# Reading an antibody interface with a VapC45 PIN-like protein

Target, a VapC45 PIN-like domain-containing protein from a Dehalococcoidia bacterium: MVSRPEDTLILLDDSLSPFVADALSLVGYNATSTRNVFDNRQGVTDREIIEWAGASRALWVYSDEKPKRESAKTILTEGVRTLWVYRPRGVMSGREQLAIIAHLLPDLLDRLGAPDAPAHFRMDALGGFPRPRFSLRAYELE

Starting antibody Fv: VH: EVQLVESGGGLVQPGGSLRLSCAASGFTSSDSIMHWVRQAPGKGLEWVAVILPEIDFGAYADSVKGRFTISADTSKNTAYLQMNSLRAEDTAVYYCARDDNSYNRPLAYWGQGTLVTVSS VL: DIQMTQSPSSLSASVGDRVTITCRASQDIYINLAWYQQKPGKAPKLLIYSAKRLESGVPSRFSGSGSGTDFTLTISSLQPEDFATYYCQQYKKGPYTFGQGTKVEIK

Predicted starting complex, target first:
């Protein structure tokens, strides 16, 4: 059976609202959260999350800058595709997270399905309302 | 001590409208995912709608899209289901139900149900 | 939409019997499967979530298993209070869907 871009498993990290994964799932994306995958277990490490994402061929979506810096080696070793949500102006509400991510997902999933697609993308989140404002670019993970 | 109480059911003619309420107590409203699930007489369960108030998101079963609207008033810990253009096949007991997101437990809490009858 | 198919539609069993109900999803739902018990005139009650996790207060004679598309609810030793209808439900993708139900009758 041929996989469609919307069938890509999307794993939302705890640094984002868990309701975003629920909302995406309700509209037909193959989305889940670390809360769901690890059954609300406390103390789940970035390494465990990245290893699961690699084994599951998931796109890992996260917004915590520290895990990106400390975890880059594991991401590369496990071959995980990533979307880093960067918030230059502070905290982003769950409503803003949903607005921006839902808006970008169709284009991003299409680009991830292309031959020789980049594995890592950064989204600079500028605001979700009155409509999503963001930039999306591929980058090399260091 | 947690409770969900539905109200607003009754008899209505086809094409009519009805608004159901689900009052919650003993919960924190900011964490709630609220659903409506219905059961026609002698039949199984059918998911109808959900609202995630924290992110202002709602979704619907295809059978009710365009006719039903789910909403919430978090200051009153109450969810609503506005039902328009009612049809005979909408006749059912309507339950409200709530997830427990802290433990990822779907439809962990249920109300007692309210009967909606759509008949001439 | 993901279709949920339960088997059997009904069964009769004696107190003490082992009862097995199966649920099959039309698509992979991972472990996002719940089981509910409903007695006549009452609201459903959550028994099992995440395919195999027992809800608090549910007797240990109930167990769930499976992942992907095939799931099973087992009652290891049927009791008189287990007379009810049982539903599976997927919560992997919207719209969330229930199986058609399995009515368990005591002989």
């Amino acid at each position: 059976m041929v996989s469609r871009p919307e069938d890509t498993l999307i794993l939302l990290d705890d640094s984002l609202s868990p309701f975003v994964a629920d909302a995406l799932s309700l509209v037909g994306y193959n989305a889940t959260s670390t809360r769901n995958v690890f059954d609300n277990r406390q103390g789940v490490t970035d390494r465990e999350i990245i290893e699961w994402a690699g084994a599951s061929r998931a796109l890992w979506v996260y917004s915590d800058e520290k895990p990106k810096r400390e975890s880059a080696k594991t991401i590369l070793t496990e071959g995980v595709r990533t979307l880093w949500v960067y918030r230059p102006r502070g905290v982003m509400s769950g409503r803003e997270q949903l607005a921006i991510i839902a808006h970008l997902l169709p284009d991003l999933l299409d680009r991830l399905g292309a031959p020789d697609a980049p594995a890592h993308f950064r989204m600079d989140a500028l605001g979700g309302f009155p409509r999503p404002r963001f930039s999306l670019r591929a980058y090399e993970l260091e | 001590e947690v409770q969900l109480v539905e109200s607003g059911g009754g008899l209505v003619q086809p094409g009519g409208s009805l608004r159901l309420s689900c009052a919650a107590s003993g919960f924190t409203s900011s964490d709630s995912i609220m659903h409506w699930v219905r059961q026609a007489p002698g039949k199984g369960l059918e998911w109808v709608a959900v609202i995630l108030p924290e992110i202002d998101f709602g979704a619907y079963a295809d059978s009710v899209k365009g006719r039903f609207t789910i909403s919430a008033d978090t200051s009153k810990n109450t969810a609503y289901l506005q039902m328009n253009s009612l049809r005979a096949e909408d006749t059912a007991v309507y339950y409200c139900a709530r997830d427990d997101n802290s433990y990822n437990r779907p439809l962990a809490y249920w109300g007692q149900g309210t009967l909606v009858t759509v008949s001439s | 939409d993901i279709q949920m198919t339960q088997s059997p539609s009904s069964l009769s069993a004696s107190v003490g019997d082992r009862v097995t109900i199966t649920c099959r999803a039309s698509q992979d739902i991972y472990i996002n499967l719940a089981w509910y018990q409903q007695k006549p005139g009452k609201a459903p009650k959550l028994l099992i979530y995440s395919a195999k996790r027992l809800e608090s207060g549910v007797p240990s004679r109930f167990s769930g298993s499976g992942s992907g598309t095939d799931f099973t609810l087992t009652i290891s030793s049927l009791q008189p209070e287990d007379f009810a209808t049982y539903y599976c439900q997927q919560y992997k993708k919207g719209p969330y869907t229930f199986g058609q139900g399995t009515k368990v009758e005591i002989k």

The site centres on a target helix bearing hydrophobic Phe19, Ala23, Leu26 and Val27 beside acidic Asp22. Another helix adds Gly94, Arg95 and Leu98, while Asp7, Asn30, Asn36 and Asp39 form a polar rim.

Binder residues are marked HC (heavy chain) or LC (light chain) and numbered sequentially along each chain; unmarked residues are the target's. Each step is compared with the parent sequence, the best design so far. All structures and outcomes are model predictions, and experiments might show otherwise.

## The heavy-chain loops and the Asp39 edge

Step 1. I need a binder at least as good as the parent sequence. Does HC p.Glu54Ile with LC p.Arg53His clear that bar?

Result: No, it is predicted to fall far short. In the parent, HC Glu54 rests against Phe19, and LC Arg53 forms a salt bridge with Asp39. Shorter, mostly neutral histidine probably cannot keep that bridge, but the variant has no reliable pose to check.

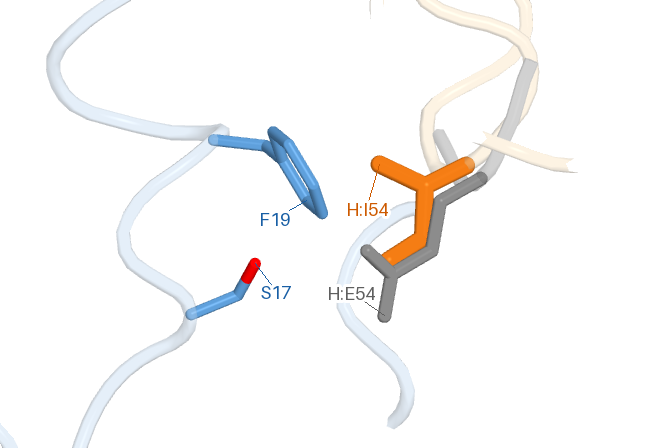
HC p.Glu54Ile is overlaid on the parent pose near Ser17 and Phe19, with the old side chain gray, the new one orange and target residues blue. Here and below, any dashes link polar atoms that lie close in one sampled model; the discussion ignores those that don't recur across predictions.

Step 2. What is the expected affinity change for HC p.Asp56Trp with HC p.Asn101Glu?

Result: A large predicted decrease. HC Asp56 in CDR-H2 pairs with Arg95, while HC Asn101 in CDR-H3 touches Phe19 and makes a backbone hydrogen bond to Arg35. The variant cannot be placed confidently; tryptophan's bulk or a new negative charge near Asp22 might be responsible.

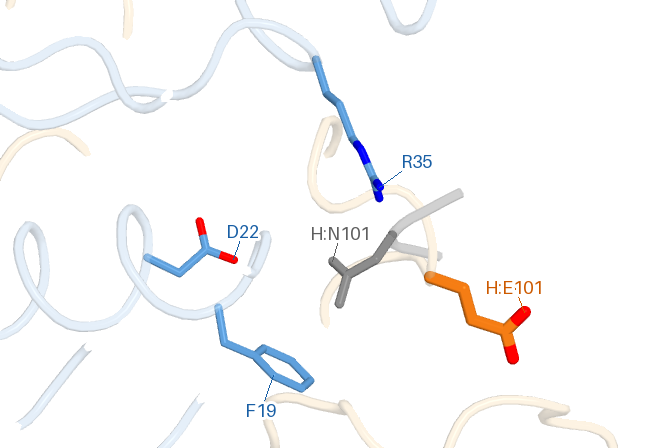
HC p.Asn101Glu is shown with Phe19, Asp22 and Arg35.

Step 3. Does HC p.Glu54Val with HC p.Phe57Gly compromise binding relative to the parent sequence?

Result: Yes, predicted binding suffers greatly. HC Glu54 meets Phe19, and the HC Phe57 ring covers Ala23, Leu26 and Val27. Glycine would leave that hydrophobic patch bare, a plausible cost, although no dependable structure emerges.

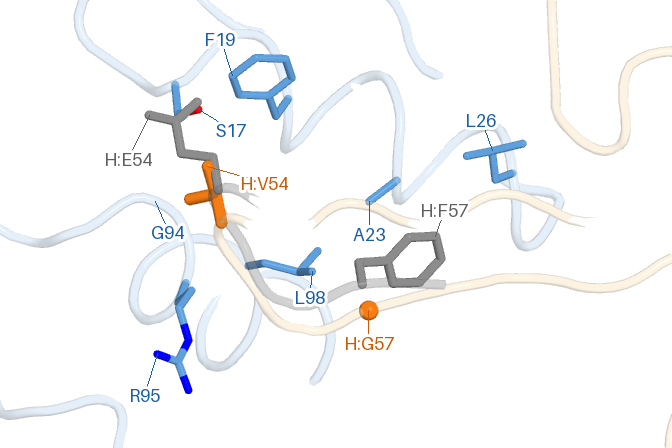
HC p.Glu54Val and HC p.Phe57Gly are overlaid on the parent pose with Phe19, Ala23, Leu26 and Leu98.

Step 4. If HC p.Asp31Phe and LC p.Arg53Ser were the only differences from the parent sequence, would binding remain the same?

Result: No, it is predicted to decrease. HC Asp31 only grazes Phe19, and phenylalanine there finds no lasting contact. LC Ser53 hydrogen-bonds to Asp39 but gives up arginine's packing and salt bridge, suggesting that positive charge is useful here.

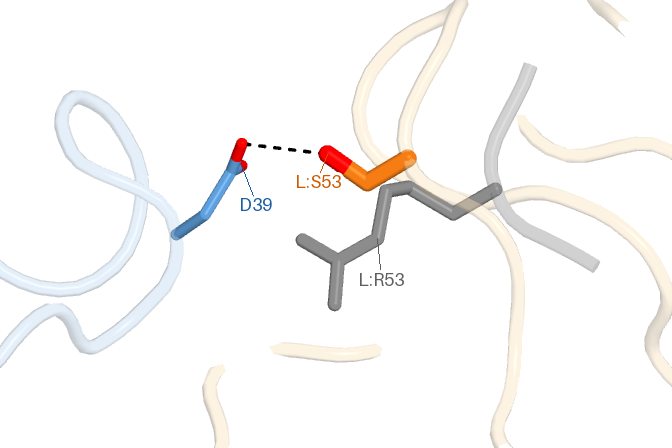
LC p.Arg53Ser is shown with Asp39.

## The polar rim around Asn30 and Asn36

Step 5. Does LC p.Arg53Tyr with LC p.Lys92Asn gain or lose affinity compared with the parent sequence?

Result: It loses a great deal of predicted affinity. Two positive side chains disappear, one paired with Asp39 and the other, in CDR-L3, hydrogen-bonded to Asn30. Either loss could matter, and the new contacts are uncertain.

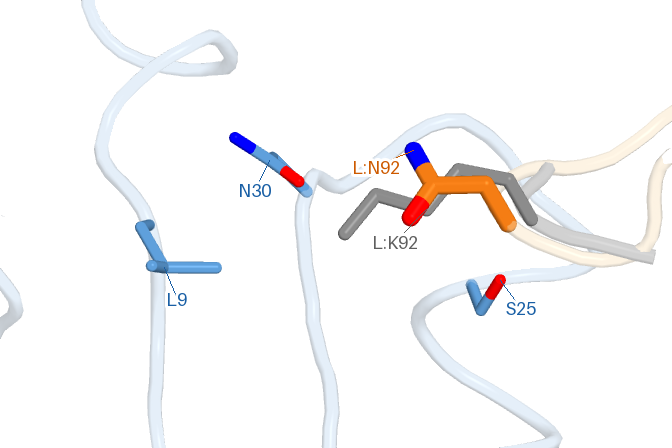
LC p.Lys92Asn is shown with Leu9, Ser25 and Asn30.

Step 6. After HC p.Asp56Ser and LC p.Asn32Asp, how well does this binder bind?

Result: Probably about as well as before, by prediction. HC Ser56 loses the bridge to Arg95, while LC Asp32 in CDR-L1 keeps the hydrogen bond to Asn36. The bridge seems dispensable in this pairing. The starting design remains the parent.

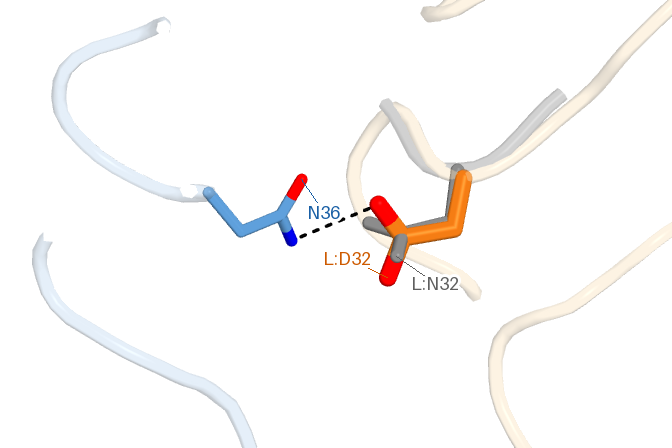
LC p.Asn32Asp is shown with Asn36.

Step 7. Is a variant with HC p.Tyr103Lys and LC p.Gly94Arg at least as good as the parent sequence?

Result: No, its computed binding falls far short. Both original residues make backbone hydrogen bonds, HC Tyr103 to Asn40 and LC Gly94 to Ser25. Glycine may allow a close approach that a large side chain disturbs, but the variant's placement is too uncertain to tell.

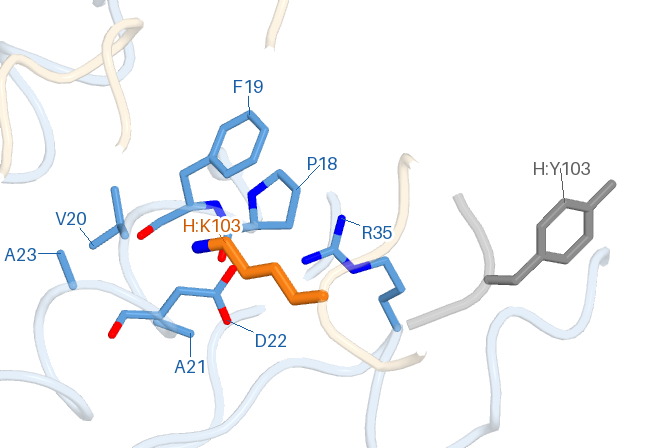
HC p.Tyr103Lys is overlaid on the parent pose with Pro18, Phe19, Asp22 and Arg35.

Step 8. What affinity change is expected for HC p.Ser30Ala with LC p.Lys92Asn?

Result: A large computed decrease, with no trustworthy pose. HC Ser30 has no stable target contact, so suspicion falls on shortening LC Lys92, which reaches Asn30. An indirect effect of alanine on CDR-H1 remains possible.

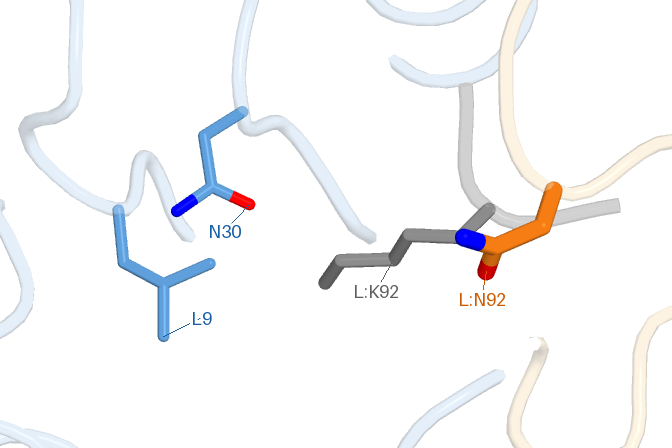
LC p.Lys92Asn is shown with Leu9 and Asn30.

Step 9. Does LC p.Asn32Tyr with LC p.Gly94Arg compromise binding?

Result: Yes, severely, according to the model. Large side chains replace compact residues that hydrogen-bond to Asn36 and the Ser25 backbone. Crowding is a reasonable guess, though no clear binding mode emerges and LC Arg94 again comes with a second substitution.

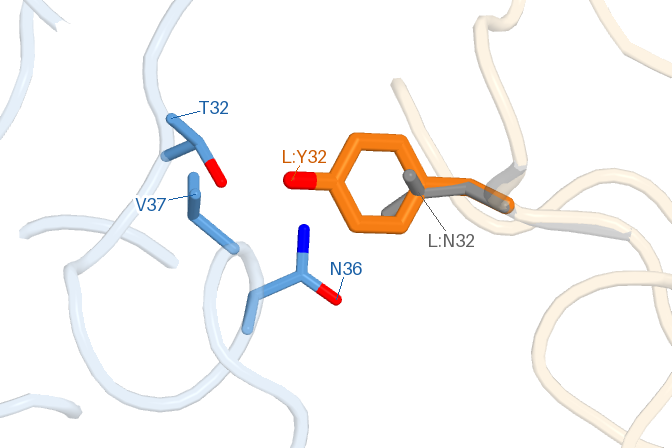
LC p.Asn32Tyr is overlaid on the parent pose with Thr32, Asn36 and Val37.

## The Phe19 helix and its flanks

Step 10. If only HC p.Ile33Leu and HC p.Phe57Asp were introduced, would binding stay the same?

Result: No, it is predicted to drop sharply. HC Ile33 in CDR-H1 lies against Phe19 and Asp22, and leucine keeps its hydrophobic character. Aspartate at HC 57 seems the harsher change, offering charge to Ala23, Leu26 and Val27, but the variant's contacts are unresolved.

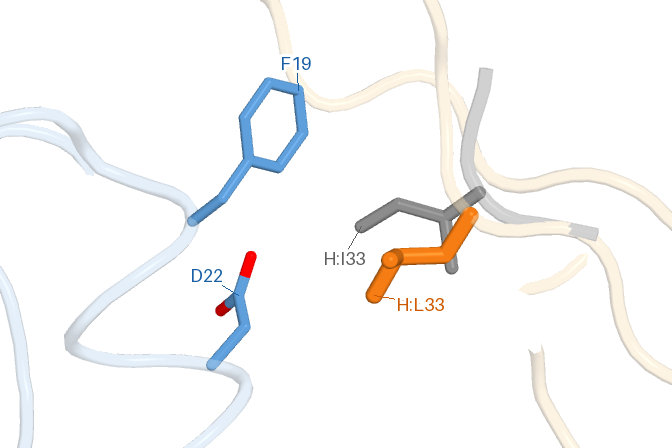
HC p.Ile33Leu is overlaid on the parent pose with Phe19 and Asp22.

Step 11. Does HC p.Ile55Trp with HC p.Phe57Val gain or lose affinity?

Result: It loses heavily in predicted affinity. HC Ile55 fits among Phe19, Gly94, Arg95 and Leu98. Tryptophan may overfill that space, while valine may cover too little of the patch around Leu26. Without a credible pose, both remain inferences.

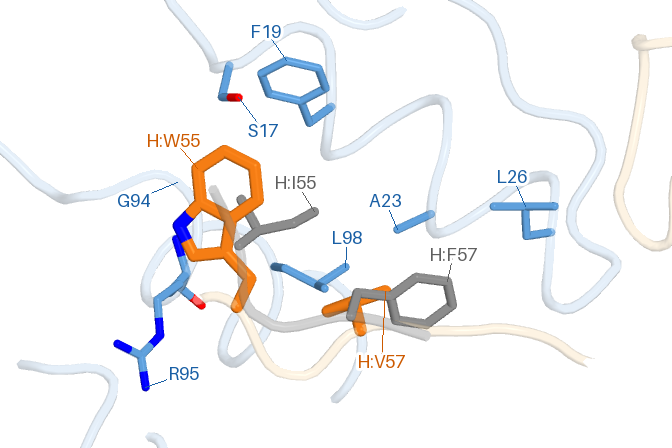
HC p.Ile55Trp and HC p.Phe57Val are overlaid on the parent pose with Phe19, Ala23, Leu26, Arg95 and Leu98.

Step 12. After HC p.Ile55Leu and LC p.Arg53Lys, how well does the antibody bind?

Result: Probably better than before, the model predicts. HC Leu55 keeps Phe19, Gly94 and Leu98 and touches Val20 in place of Arg95, so its different branching may suit this hydrophobic space. LC Lys53 retains the Asp39 bridge without arginine's packing. Elsewhere, LC Asn32 loses its bond to Asn36, and LC Lys93 comes near the similarly charged Arg4. Both substitutions enter the parent sequence.

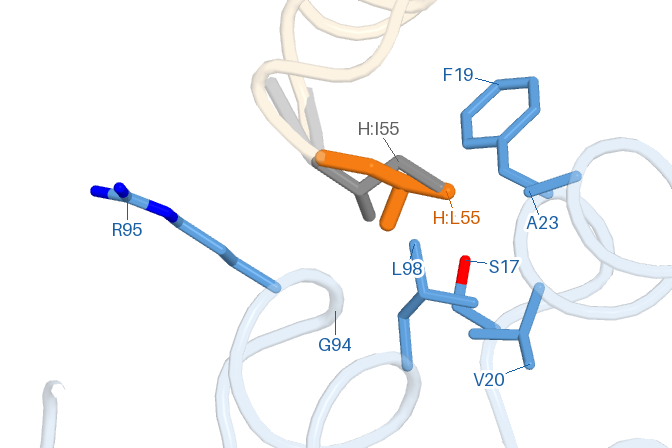
HC p.Ile55Leu is shown with Phe19, Val20, Gly94, Arg95 and Leu98.

Step 13. I need to match this new parent at least. Does HC p.Leu52Ile with LC p.Lys93Arg clear that bar?

Result: Yes, and it is predicted to surpass it. HC Ile52 touches Phe19, Asp22 and Ala23, as leucine does. LC Arg93 keeps the Asp7 salt bridge, adds a hydrogen bond to the Glu6 backbone, and lies against Tyr29 and Asn30 instead of Gly28. Its broad guanidinium group, rich in hydrogen-bond donors, may explain the gain despite nearby Arg4, though neither change is tested alone. Both carry forward.

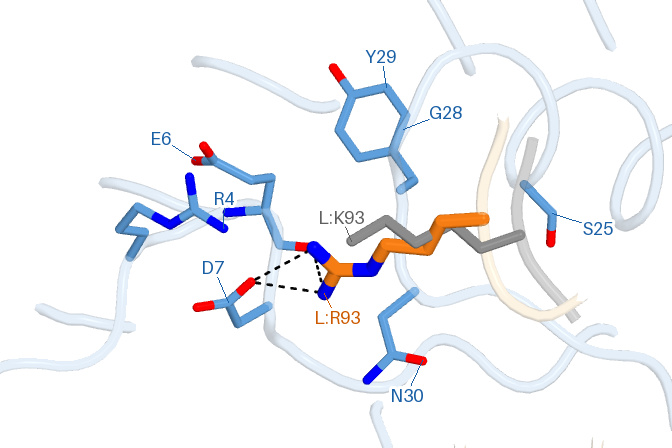
LC p.Lys93Arg is shown with Arg4, Glu6, Asp7, Gly28, Tyr29 and Asn30.

Step 14. What is the expected affinity change for HC p.Ile33Lys with LC p.Lys53Arg?

Result: A predicted increase. HC Lys33 still meets Phe19 and now forms a salt bridge with Asp22; a hydrocarbon stem with a charged tip plausibly suits these unlike neighbours. Restored LC Arg53 regains its packing against Asp39. HC Trp47 and HC Ala59 also reach Leu26, and HC Tyr103 reaches Pro18, while the HC Asp56 bridge to Arg95 is lost. The credit cannot be divided, and both substitutions join the parent sequence.

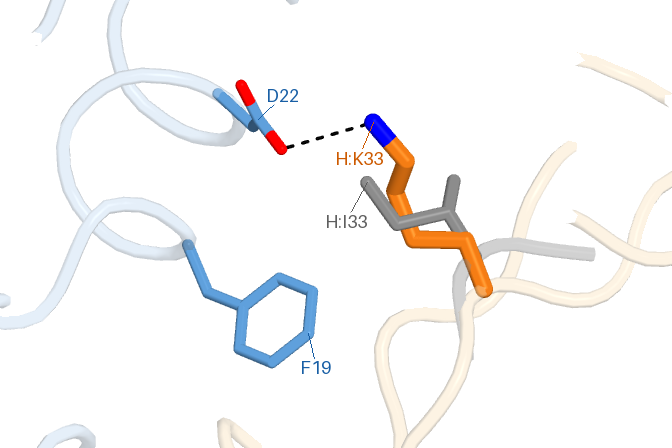
HC p.Ile33Lys is shown with Phe19 and Asp22.

## CDR-L3 and the surface around Asp22

Step 15. Does HC p.Lys33Val with LC p.Lys92Asn compromise binding relative to the parent sequence?

Result: No, predicted binding roughly matches it. HC Val33 keeps Phe19 but loses the Asp22 bridge, and LC Asn92 only brushes Ser25, Tyr29 and Asn30. HC Tyr103 loses a hydrogen bond to Asp22, and some Leu26 packing goes too. A restored Arg95 bridge and a bond from HC Asn104 to Asn40 may compensate. LC Lys92 is thus not always needed, though the contacts do not fully explain the contrast with steps 5 and 8. The parent is unchanged.

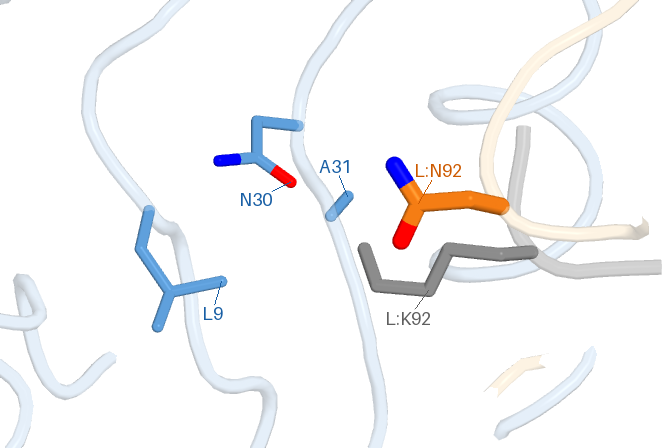
LC p.Lys92Asn is shown with Leu9, Asn30 and Ala31.

Step 16. If LC p.Ser50Arg and LC p.Gly94Leu were the only differences, would binding remain the same?

Result: No, it is expected to decrease greatly. LC Arg50 replaces serine's hydrogen bond to Asp39 with a salt bridge and packing, and also bonds to the Asn36 backbone. LC Leu94 touches Asp22 and Leu26 but loses the backbone bond to Ser25. Despite some gains elsewhere, HC Val50, HC Ile52 and HC Phe57 lose Leu26, Ala23 and Leu98, respectively. Added bulk may shift CDR-H2 off its hydrophobic seat. Neither substitution is kept.

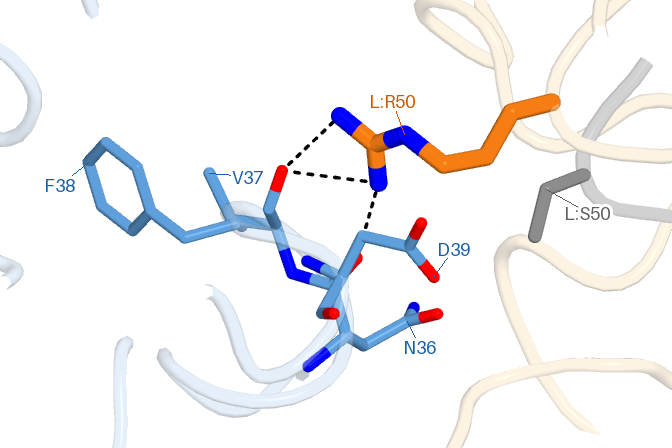
LC p.Ser50Arg is shown with Asn36, Val37, Phe38 and Asp39.

Step 17. Does HC p.Lys33Arg with LC p.Arg93Tyr gain or lose affinity?

Result: It loses predicted affinity. HC Arg33 preserves the Phe19 contact and Asp22 bridge, although HC Tyr103 loses contact with Asp22 and Asn36. LC Tyr93 lies along Gly28, Tyr29 and Asn30 but forfeits the Asp7 bridge and hydrogen bonds to the backbones of Glu6, Gly28 and Tyr29. Packing may be a poor replacement for that polar network, though either substitution could contribute. The parent stands.

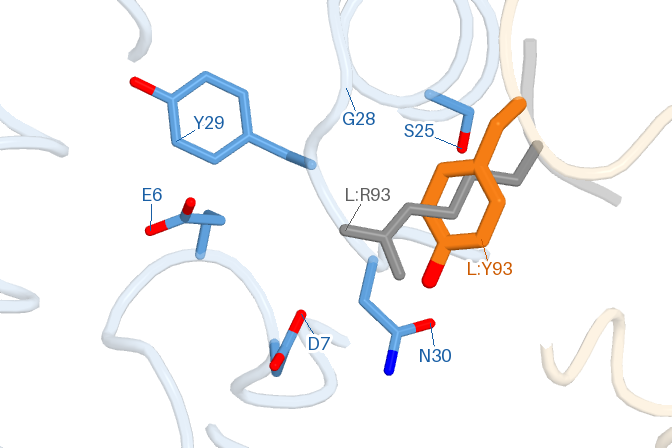
LC p.Arg93Tyr is shown with Glu6, Asp7, Gly28, Tyr29 and Asn30.

## The interface as a whole

The best design overall comes from step 14: VH: EVQLVESGGGLVQPGGSLRLSCAASGFTSSDSKMHWVRQAPGKGLEWVAVIIPELDFGAYADSVKGRFTISADTSKNTAYLQMNSLRAEDTAVYYCARDDNSYNRPLAYWGQGTLVTVSS VL: DIQMTQSPSSLSASVGDRVTITCRASQDIYINLAWYQQKPGKAPKLLIYSAKRLESGVPSRFSGSGSGTDFTLTISSLQPEDFATYYCQQYKRGPYTFGQGTKVEIK

It carries HC p.Ile33Lys, HC p.Leu52Ile, HC p.Ile55Leu and LC p.Lys93Arg, with LC 53 back at its original arginine. Its interface is modelled confidently, and its predicted binding is far better than the starting design's.

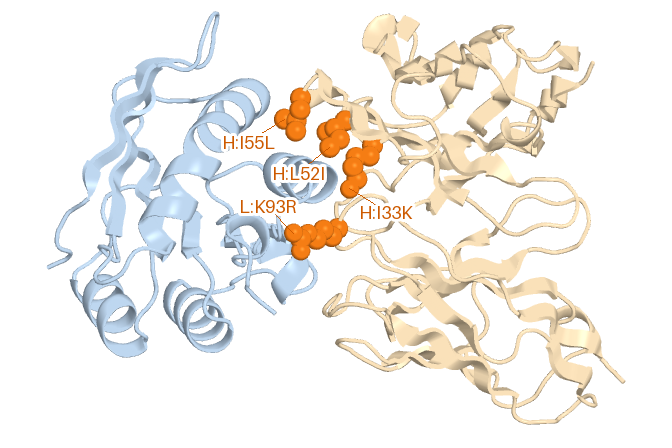
The final complex is shown with the target pale blue, the binder pale orange and side chains that differ from the start as orange spheres.

Because the substitutions come in pairs, preferences at single positions are inferences. At the centre, the predictions favor a hydrophobic CDR-H2: HC Ile52 and HC Leu55 around Phe19, and aromatic HC Phe57 across Ala23, Leu26, Val27 and Leu98. Around it they favor positive side chains facing target acids, with LC Arg93 at Asp7 and the nearby backbone, and arginine or lysine at LC 53 facing Asp39. HC Lys33 suits Asp22 and LC Lys92 suits Asn30, although replacing them together with valine and asparagine is tolerated.

The predictions also favor keeping HC Tyr103 against Pro18 and Asp22, and LC Gly94 against the Ser25 backbone. They argue against small or charged replacements for HC Phe57, tryptophan at HC 55, bulky residues at LC 94, and removing the positive charge at LC 53 or LC 93.